An aspartate in a short loop between two helical stretches was the most distinctive residue of this site on a GatB/YqeY domain-containing protein, placing a charge beside a patch of valine and isoleucine. The binder was a 93-residue minibinder. Every structure and binding effect described here was computed, not measured.

Target sequence: MLLEQIKKDQIKARKSEDRSTHHGKVRINALTTLIGEASPSGNQVVTDEQVQSVIRKFVKNIDEAVTEIRKRVVSVSNDMTNQEVMDILKTDIKFTDLMIERELLSSYLPKVFGEEHIKEVLSQLVGGSNIGQVMGACKKAASAKGLLFDGALVKKVLG

Starting binder, the initial parent sequence: MTEEEFLAEFRRRLEAVRRLEDFPVVVDEFARRAAGTATPSARRFFETMRRALALTEGKRTLESARRFLLAALQYLGRGQMREARRERARRGQ

Modelled complex:
């Protein structure tokens, strides 16, 4: 079960060689916080889907925080390139901590048949394919690759 | 010395640097001056300035390195000022 694997990973992280490093502490804290939020009250049993829902909420909150940090960086000068903005972001420990957390937490989610996969399917379809034909082709391709199909993402890419 | 005055002096010292190898010297000097009163936020600020130094090493002209470090200082200084306001509010000052 996913929560039990997360608990096992947290114990392993606390015993690891890098447990005292900043990177290791960020990872341990992220897992501890997730376990606390995902753990059932009383006699309740938590499903893998419920744990993944908590993870998606954390990732969403991280993405919102990253967006706010990026806005603050952009406000420093109106003539910065995207690379210059990224270079300043790389100096910000809060940004890098959020990226460490995001990568770790996302690793527990099913991999998704993503935008690049969808574009590849679109490139292989004949002109004039309707949305149902696109959805069916993407779902088939996702299944063949063992990836999670997300119809909302397919609609977004088509939009 | 206020945090605003400290940051303004730090900025002026970075503007005065004449050689790439002197940027780390200035950053280390200001980190040492802050160490006696360092809060966790101040420690994070200087860790971040050292990361900015690492990004300039061997890859920029003197002027491009200065421009980047001054932009980083302005961004991180705004963050430091926000944290200082939060700390004063918690203390009721």
């Amino acid at each position: 079960m996913l929560l039990e694997q997360i608990k096992k990973d947290q114990i392993k992280a606390r015993k690891s060689e890098d447990r005292s490093t900043h990177h290791g502490k960020v990872r341990i804290n992220a897992l501890t916080t997730l376990i606390g939020e995902a753990s059932p009250s009383g006699n309740q049993v938590v499903t893998d889907e419920q744990v993944q829902s908590v993870i998606r909420k954390f990732v969403k909150n991280i993405d919102e925080a990253v967006t706010e940090i990026r806005k603050r960086v952009v406000s420093v000068s109106n003539d910065m390139t995207n690379q210059e903005v990224m270079d300043i972001l790389k100096t910000d420990i809060k940004f890098t901590d959020l990226m460490i957390e995001r990568e770790l937490l996302s690793s527990y989610l099913p991999k998704v048949f993503g935008e690049e996969h969808i574009k590849e399917v679109l490139s292989q379809l004949v002109g004039g394919s309707n949305i149902g034909q696109v959805m069916g082709a993407c779902k088939k391709a996702a299944s063949a690759k063992g990836l999670l199909f997300d119809g909302a993402l397919v609609k977004k890419v088509l939009g | 010395m206020t945090e605003e005055e400290f940051l303004a002096e730090f900025r002026r010292r970075l503007e005065a640097v004449r050689r790439l190898e002197d940027f780390p010297v200035v950053v280390d000097e200001f980190a040492r001056r802050a160490a006696g009163t360092a809060t966790p936020s101040a420690r994070r600020f200087f860790e971040t300035m050292r990361r900015a130094l690492a990004l300039t090493e061997g890859k920029r002209t003197l002027e491009s390195a200065r421009r980047f470090l001054l932009a980083a200082l302005q961004y991180l200084g705004r963050g430091q000022m926000r944290e200082a306001r939060r700390e004063r509010a918690r203390r009721g000052q």

The first mutant, p.Arg51Leu, replaced an arginine on binder helix 3 that hydrogen-bonded to the backbone of target Lys90. Predicted affinity increased, and this became the parent sequence. Leu51 packed against target Thr91, whose methyl group probably suited a nonpolar neighbor.

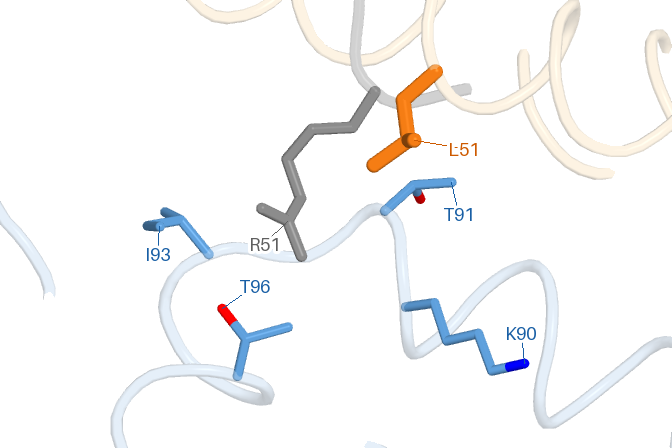
The p.Arg51Leu site, with the old side chain gray, the new one orange, and target Lys90, Thr91, Ile93 and Thr96 blue. Here and below, any dashes link polar atoms that lie close in one sampled model; only those that persist from model to model count as bonds in the text.

The substitution p.Thr56Asp changed a loop residue with no steady target contact. The calculation strongly favored it, and it was carried forward. Asp56 made no lasting contact either, but binder Arg44 now lay against target Thr91 and hydrogen-bonded to Thr96 and the Lys90 backbone, while binder Leu55 left target Asp87. The benefit seemed indirect, perhaps from a reseating of helix 3.

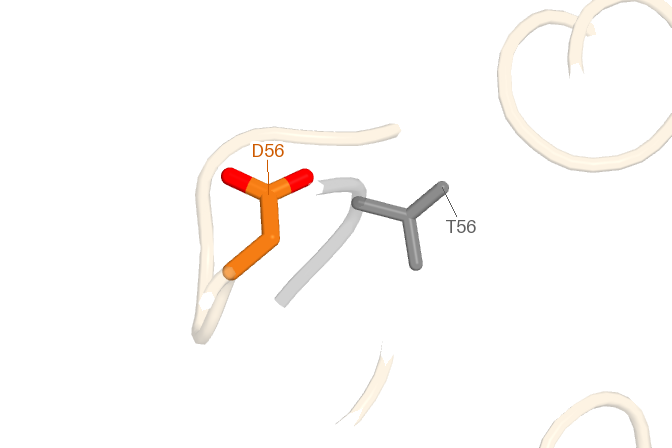
The p.Thr56Asp site, with the old binder laid onto the new pose and no target residue close enough to draw.

Next came p.Arg44Phe/p.Ala52Tyr/p.Arg78Leu/p.Arg86Lys. Arg44 held the contacts just described, Ala52 touched target Asp87, Arg78 hydrogen-bonded to target Ser75 and met Val76, and Arg86 sat near the like charge of target Lys94. Predicted affinity decreased, and the parent sequence stood. Phe44 covered target Thr91, Asp92, Ile93 and Thr96 without hydrogen bonds, Tyr52 and Leu78 only grazed the target, and Lys86 had no steady partner. Lost hydrogen bonds may explain the decline, though no substitution was isolated.

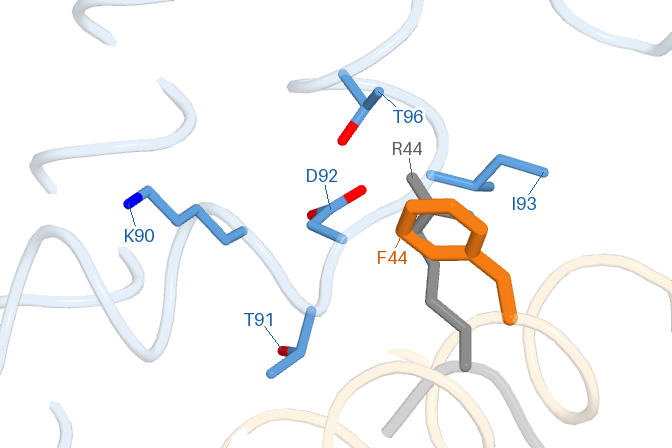
The p.Arg44Phe substitution beside target Lys90, Thr91, Asp92, Ile93 and Thr96.

In p.Ala72Leu, the residue replaced was a helix 4 alanine resting on target Ile88. This mutant was predicted to bind much more weakly and was dropped. Leu72 merely brushed target Ile88 and Thr91, binder Arg44 lost its hydrogen bonds, and binder Asp56 approached the like charge of target Asp87. The larger side chain probably pushed the binder out of position.

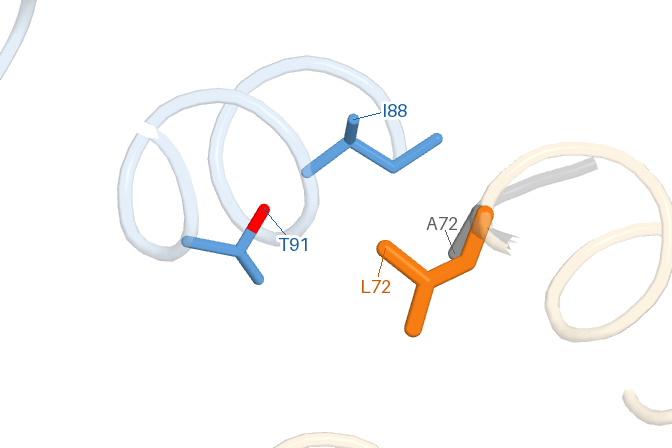
The p.Ala72Leu site with target Ile88 and Thr91.

The mutant p.Arg67Tyr/p.Ala71Val/p.Ala72Gly/p.Arg78Lys altered helix 4. Arg67 had grazed target Asp79, and Ala71 target Val76, Ser77, Met80 and Ile88; Ala72 had met target Ile88, and Arg78 target Ser75 and Val76. The calculation strongly disfavored the set, which was not kept. No reliable binding geometry emerged. Glycine and valine both suit helices less well than alanine, which may have contributed.

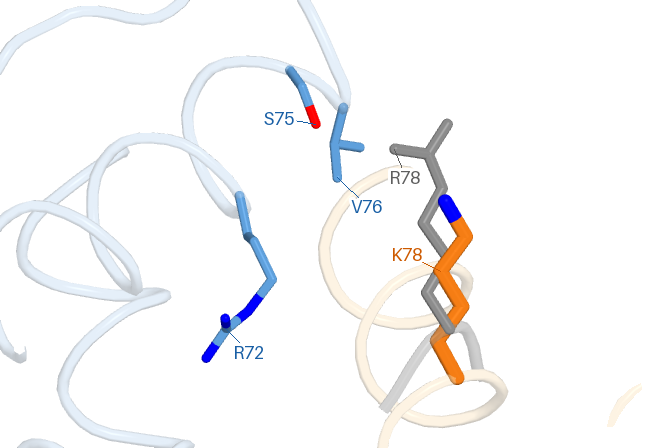
The p.Arg78Lys substitution, laid onto the earlier pose, with target Arg72, Ser75 and Val76.

With p.Arg67Asn, only the arginine that skimmed target Asp79 changed. Predicted affinity was essentially unchanged, so the parent sequence stayed. Asn67 had no steady contact, suggesting that the arginine's glancing one had contributed little.

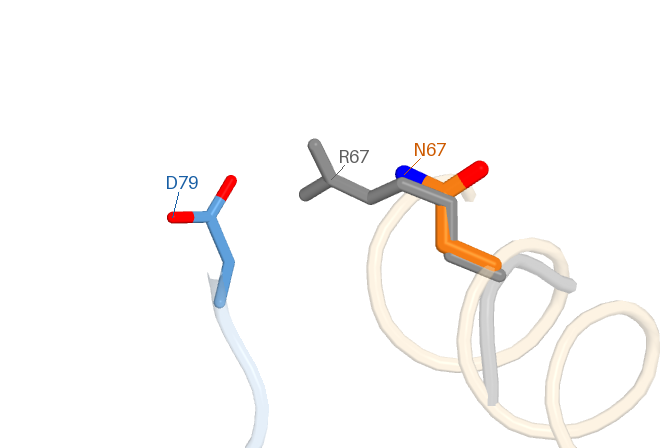
The p.Arg67Asn site with target Asp79.

The substitution p.Thr48Asn replaced a helix 3 threonine lying against target Lys90 and Thr91. Predicted affinity decreased sharply, and threonine was retained. Asn48 touched target Thr91 and hydrogen-bonded to its backbone, and binder Leu51 and Leu55 regained their earlier packing, but binder Arg44 lost its hydrogen bonds. The new bond apparently came at the cost of a better seating of the helix.

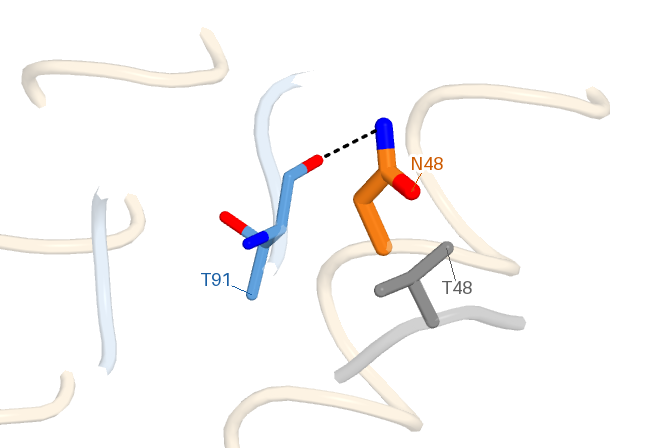
The p.Thr48Asn site with target Thr91, the old binder laid onto the new pose.

In p.Tyr75Val, the original tyrosine lay among target Arg72, Val73, Val76, Ile88 and Asp92, hydrogen-bonding to that loop aspartate. The mutant was strongly disfavored by the calculation and set aside. It could not be placed with confidence; valine presumably lacked both the reach and the polar group for this pocket.

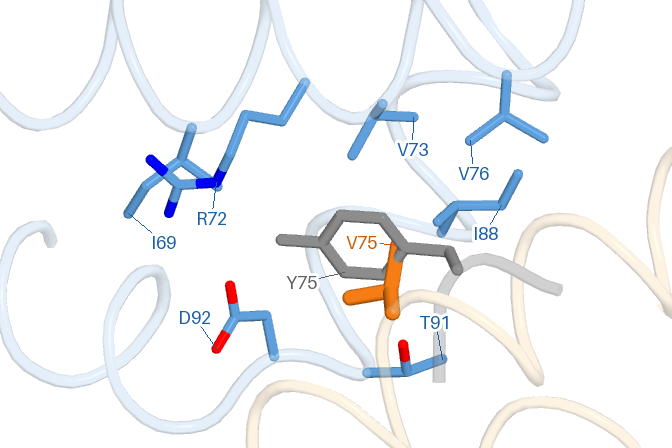
The p.Tyr75Val site among target Arg72, Val73, Val76, Ile88 and Asp92.

The combination p.Thr48Lys/p.Arg60Pro/p.Leu62Thr/p.Arg78Lys revisited Thr48, on target Lys90 and Thr91, and Arg78, on target Ser75 and Val76. Loop residue Arg60 had formed a salt bridge with target Asp87, whereas Leu62 had no steady contact. Much weaker binding was predicted, and the parent sequence remained. The pose was uncertain, leaving the removed salt bridge and crowding at position 48 as possible causes.

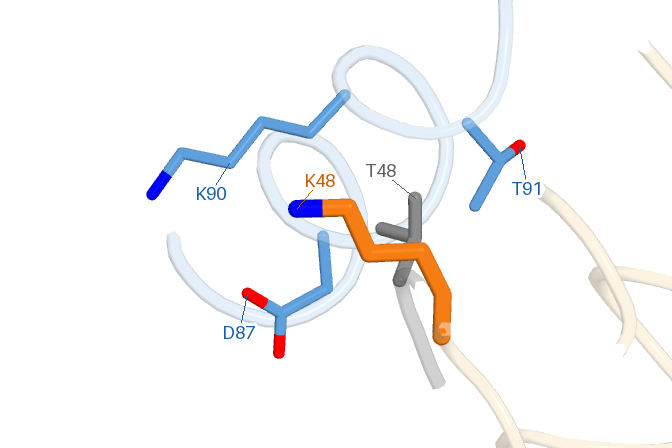
The p.Thr48Lys substitution with target Asp87, Lys90 and Thr91.

The mutant p.Ala72Met put a long, flexible side chain where alanine met target Ile88. Predicted affinity decreased steeply, and it was discarded. No dependable pose was found, suggesting that flexibility did not offset the added bulk.

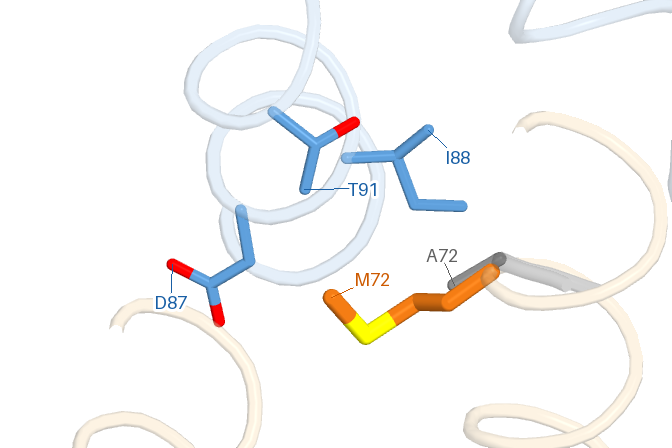
The p.Ala72Met site with target Asp87, Ile88 and Thr91.

At the same contact with target Ile88, p.Ala72Ile introduced a branched side chain. The calculation strongly disfavored it, so alanine stayed. Its placement was unresolved, but leucine, methionine and isoleucine together pointed to a gap too narrow for large residues.

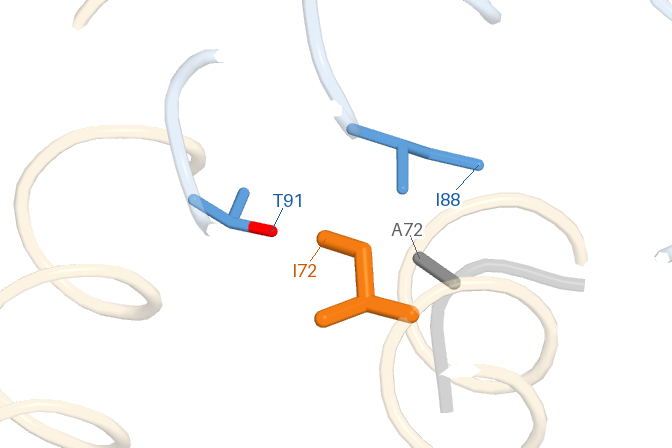
The p.Ala72Ile site with target Ile88 and Thr91.

The substitution p.Phe68Tyr added a hydroxyl to a helix 4 ring that rested on target Glu84, Asp87 and Ile88. It was predicted to bind far more weakly and was not adopted. No trustworthy complex showed why, although the hydroxyl may have lacked room or been costly to bury.

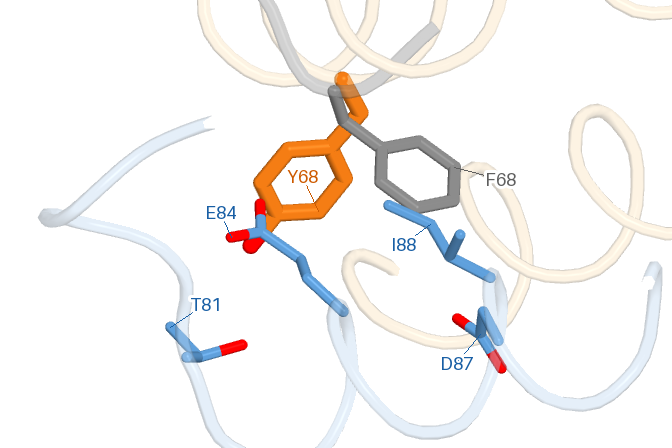
The p.Phe68Tyr mutant, laid onto the earlier pose, with target Thr81, Glu84, Asp87 and Ile88.

With p.Arg44Glu, the charge was reversed on the residue that touched target Thr91 and Ile93 and hydrogen-bonded to Thr96 and the Lys90 backbone. A large decrease in predicted affinity left the parent sequence in place. Glu44 made no steady contact, and binder Thr48 lost its packing on target Lys90. Glutamate's carboxylate cannot donate hydrogen bonds, which probably mattered here.

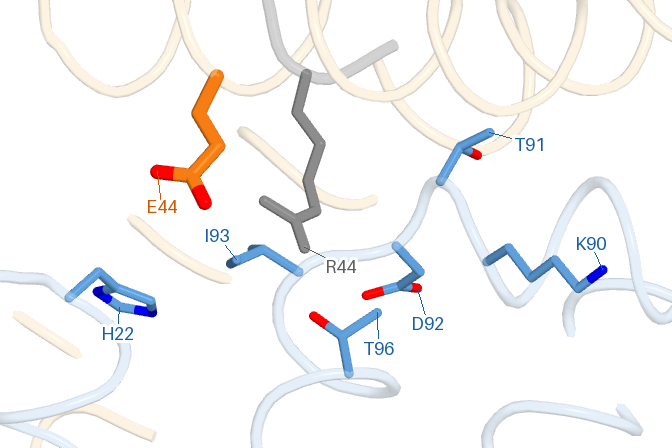
The p.Arg44Glu site with target Lys90, Thr91, Asp92, Ile93 and Thr96.

The mutant p.Glu15Arg/p.Ala42Gln/p.Gln74Glu/p.Tyr75Val changed two residues without steady target contacts, along with Gln74, which lay on target Val76, and Tyr75, the partner of target Asp92. It was strongly disfavored by the calculation and went no further. It had no well-defined pose, and p.Tyr75Val, which had produced the same result alone, could have been sufficient.

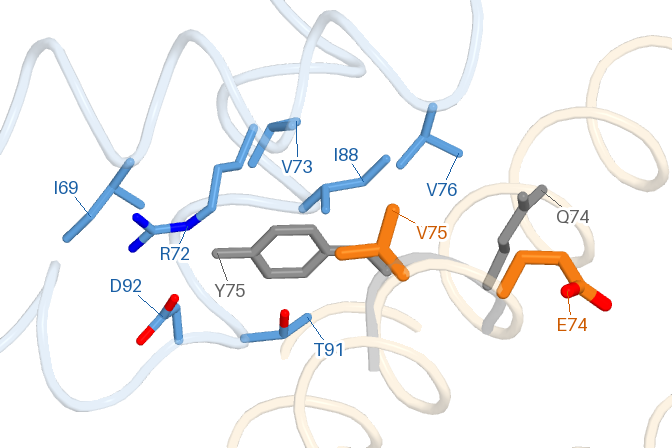
The p.Gln74Glu/p.Tyr75Val substitutions, laid onto the earlier pose, with target Arg72, Val73, Val76, Ile88 and Asp92.

In p.Tyr75Asn, an amide replaced the ring that bridged the target's nonpolar patch and Asp92. Predicted affinity decreased greatly, and the parent sequence was kept. The binding geometry was again uncertain. Asparagine can donate a hydrogen bond but was probably too short to fill the pocket.

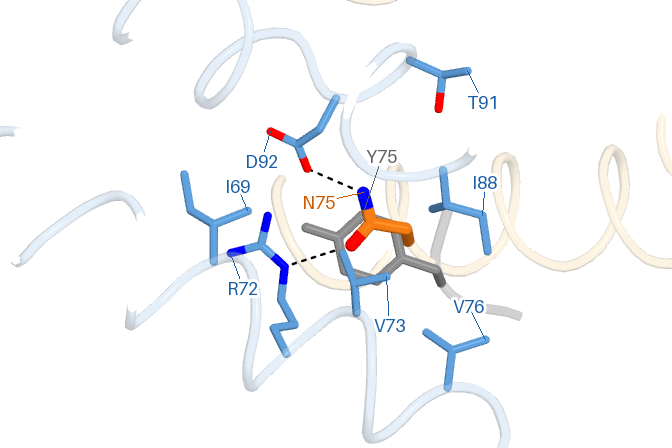
The p.Tyr75Asn site among target Arg72, Val73, Val76, Ile88 and Asp92.

The combination p.Arg44His/p.Ala52Ile/p.Tyr75His/p.Arg78Glu involved both contact helices. Arg44 had hydrogen-bonded to target Lys90 and Thr96, Tyr75 to target Asp92, and Arg78 to target Ser75, while Ala52 had touched target Asp87. This mutant was predicted to bind more tightly and became the parent sequence. His44 preserved the hydrogen bonds and lay against target Thr91, Ile93 and Thr96. His75 kept the bond to target Asp92 and the pocket contacts except Val76. Ile52 still met target Asp87, Glu78 only brushed target Val76, and binder Ala71 settled against target Met80. Histidine plausibly served by combining a ring with a hydrogen-bond donor, but no single substitution could be credited.

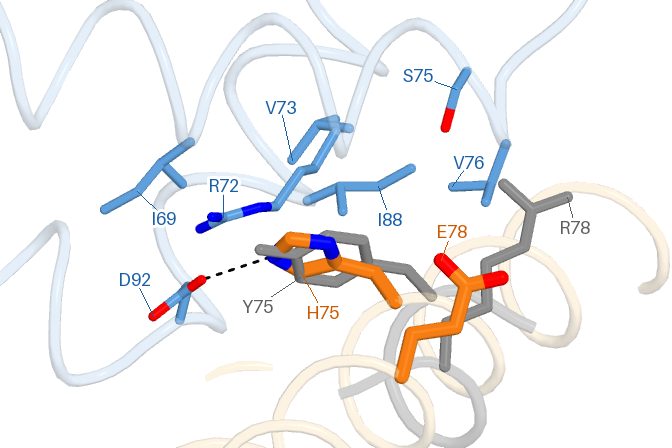
The p.Tyr75His/p.Arg78Glu substitutions with target Arg72, Val73, Ser75, Val76, Ile88 and Asp92.

The best design was therefore p.Arg44His/p.Arg51Leu/p.Ala52Ile/p.Thr56Asp/p.Tyr75His/p.Arg78Glu, with a confidently modelled interface and far higher predicted affinity than the start.

Final binder: MTEEEFLAEFRRRLEAVRRLEDFPVVVDEFARRAAGTATPSARHFFETMRLILALDEGKRTLESARRFLLAALQHLGEGQMREARRERARRGQ

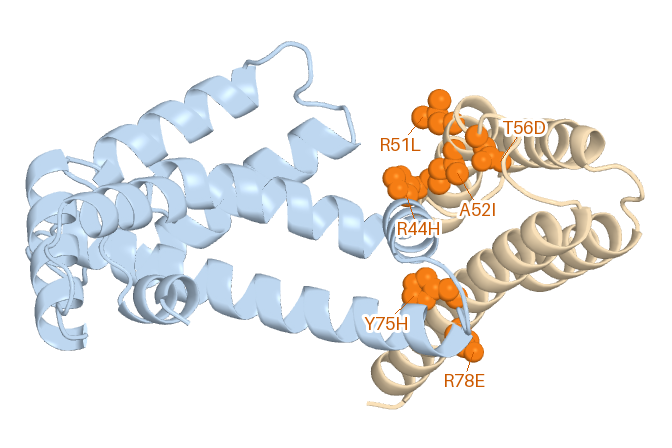
The whole final complex, with the target pale blue, the binder pale orange, and side chains that differ from the start as orange spheres.

Overall, the predictions favored side chains that both packed and donated hydrogen bonds at two binder positions: arginine or histidine at 44, facing target Thr96 and the Lys90 backbone, and tyrosine or histidine at 75, facing target Asp92. Between them, they favored binder Thr48 on target Thr91, and binder Phe68 and a small Ala72 on target Ile88. In the best model, binder Arg60 also formed salt bridges with target Glu84 and Asp87, though it was never varied alone. Binder Leu51 and especially Asp56 raised predicted affinity despite lying outside the final interface, while asparagine at 67 and, in combination, glutamate at 78 were tolerated. The calculations argued against bulk at 72, short side chains at 75, tyrosine at 68, asparagine at 48 and a negative charge at 44.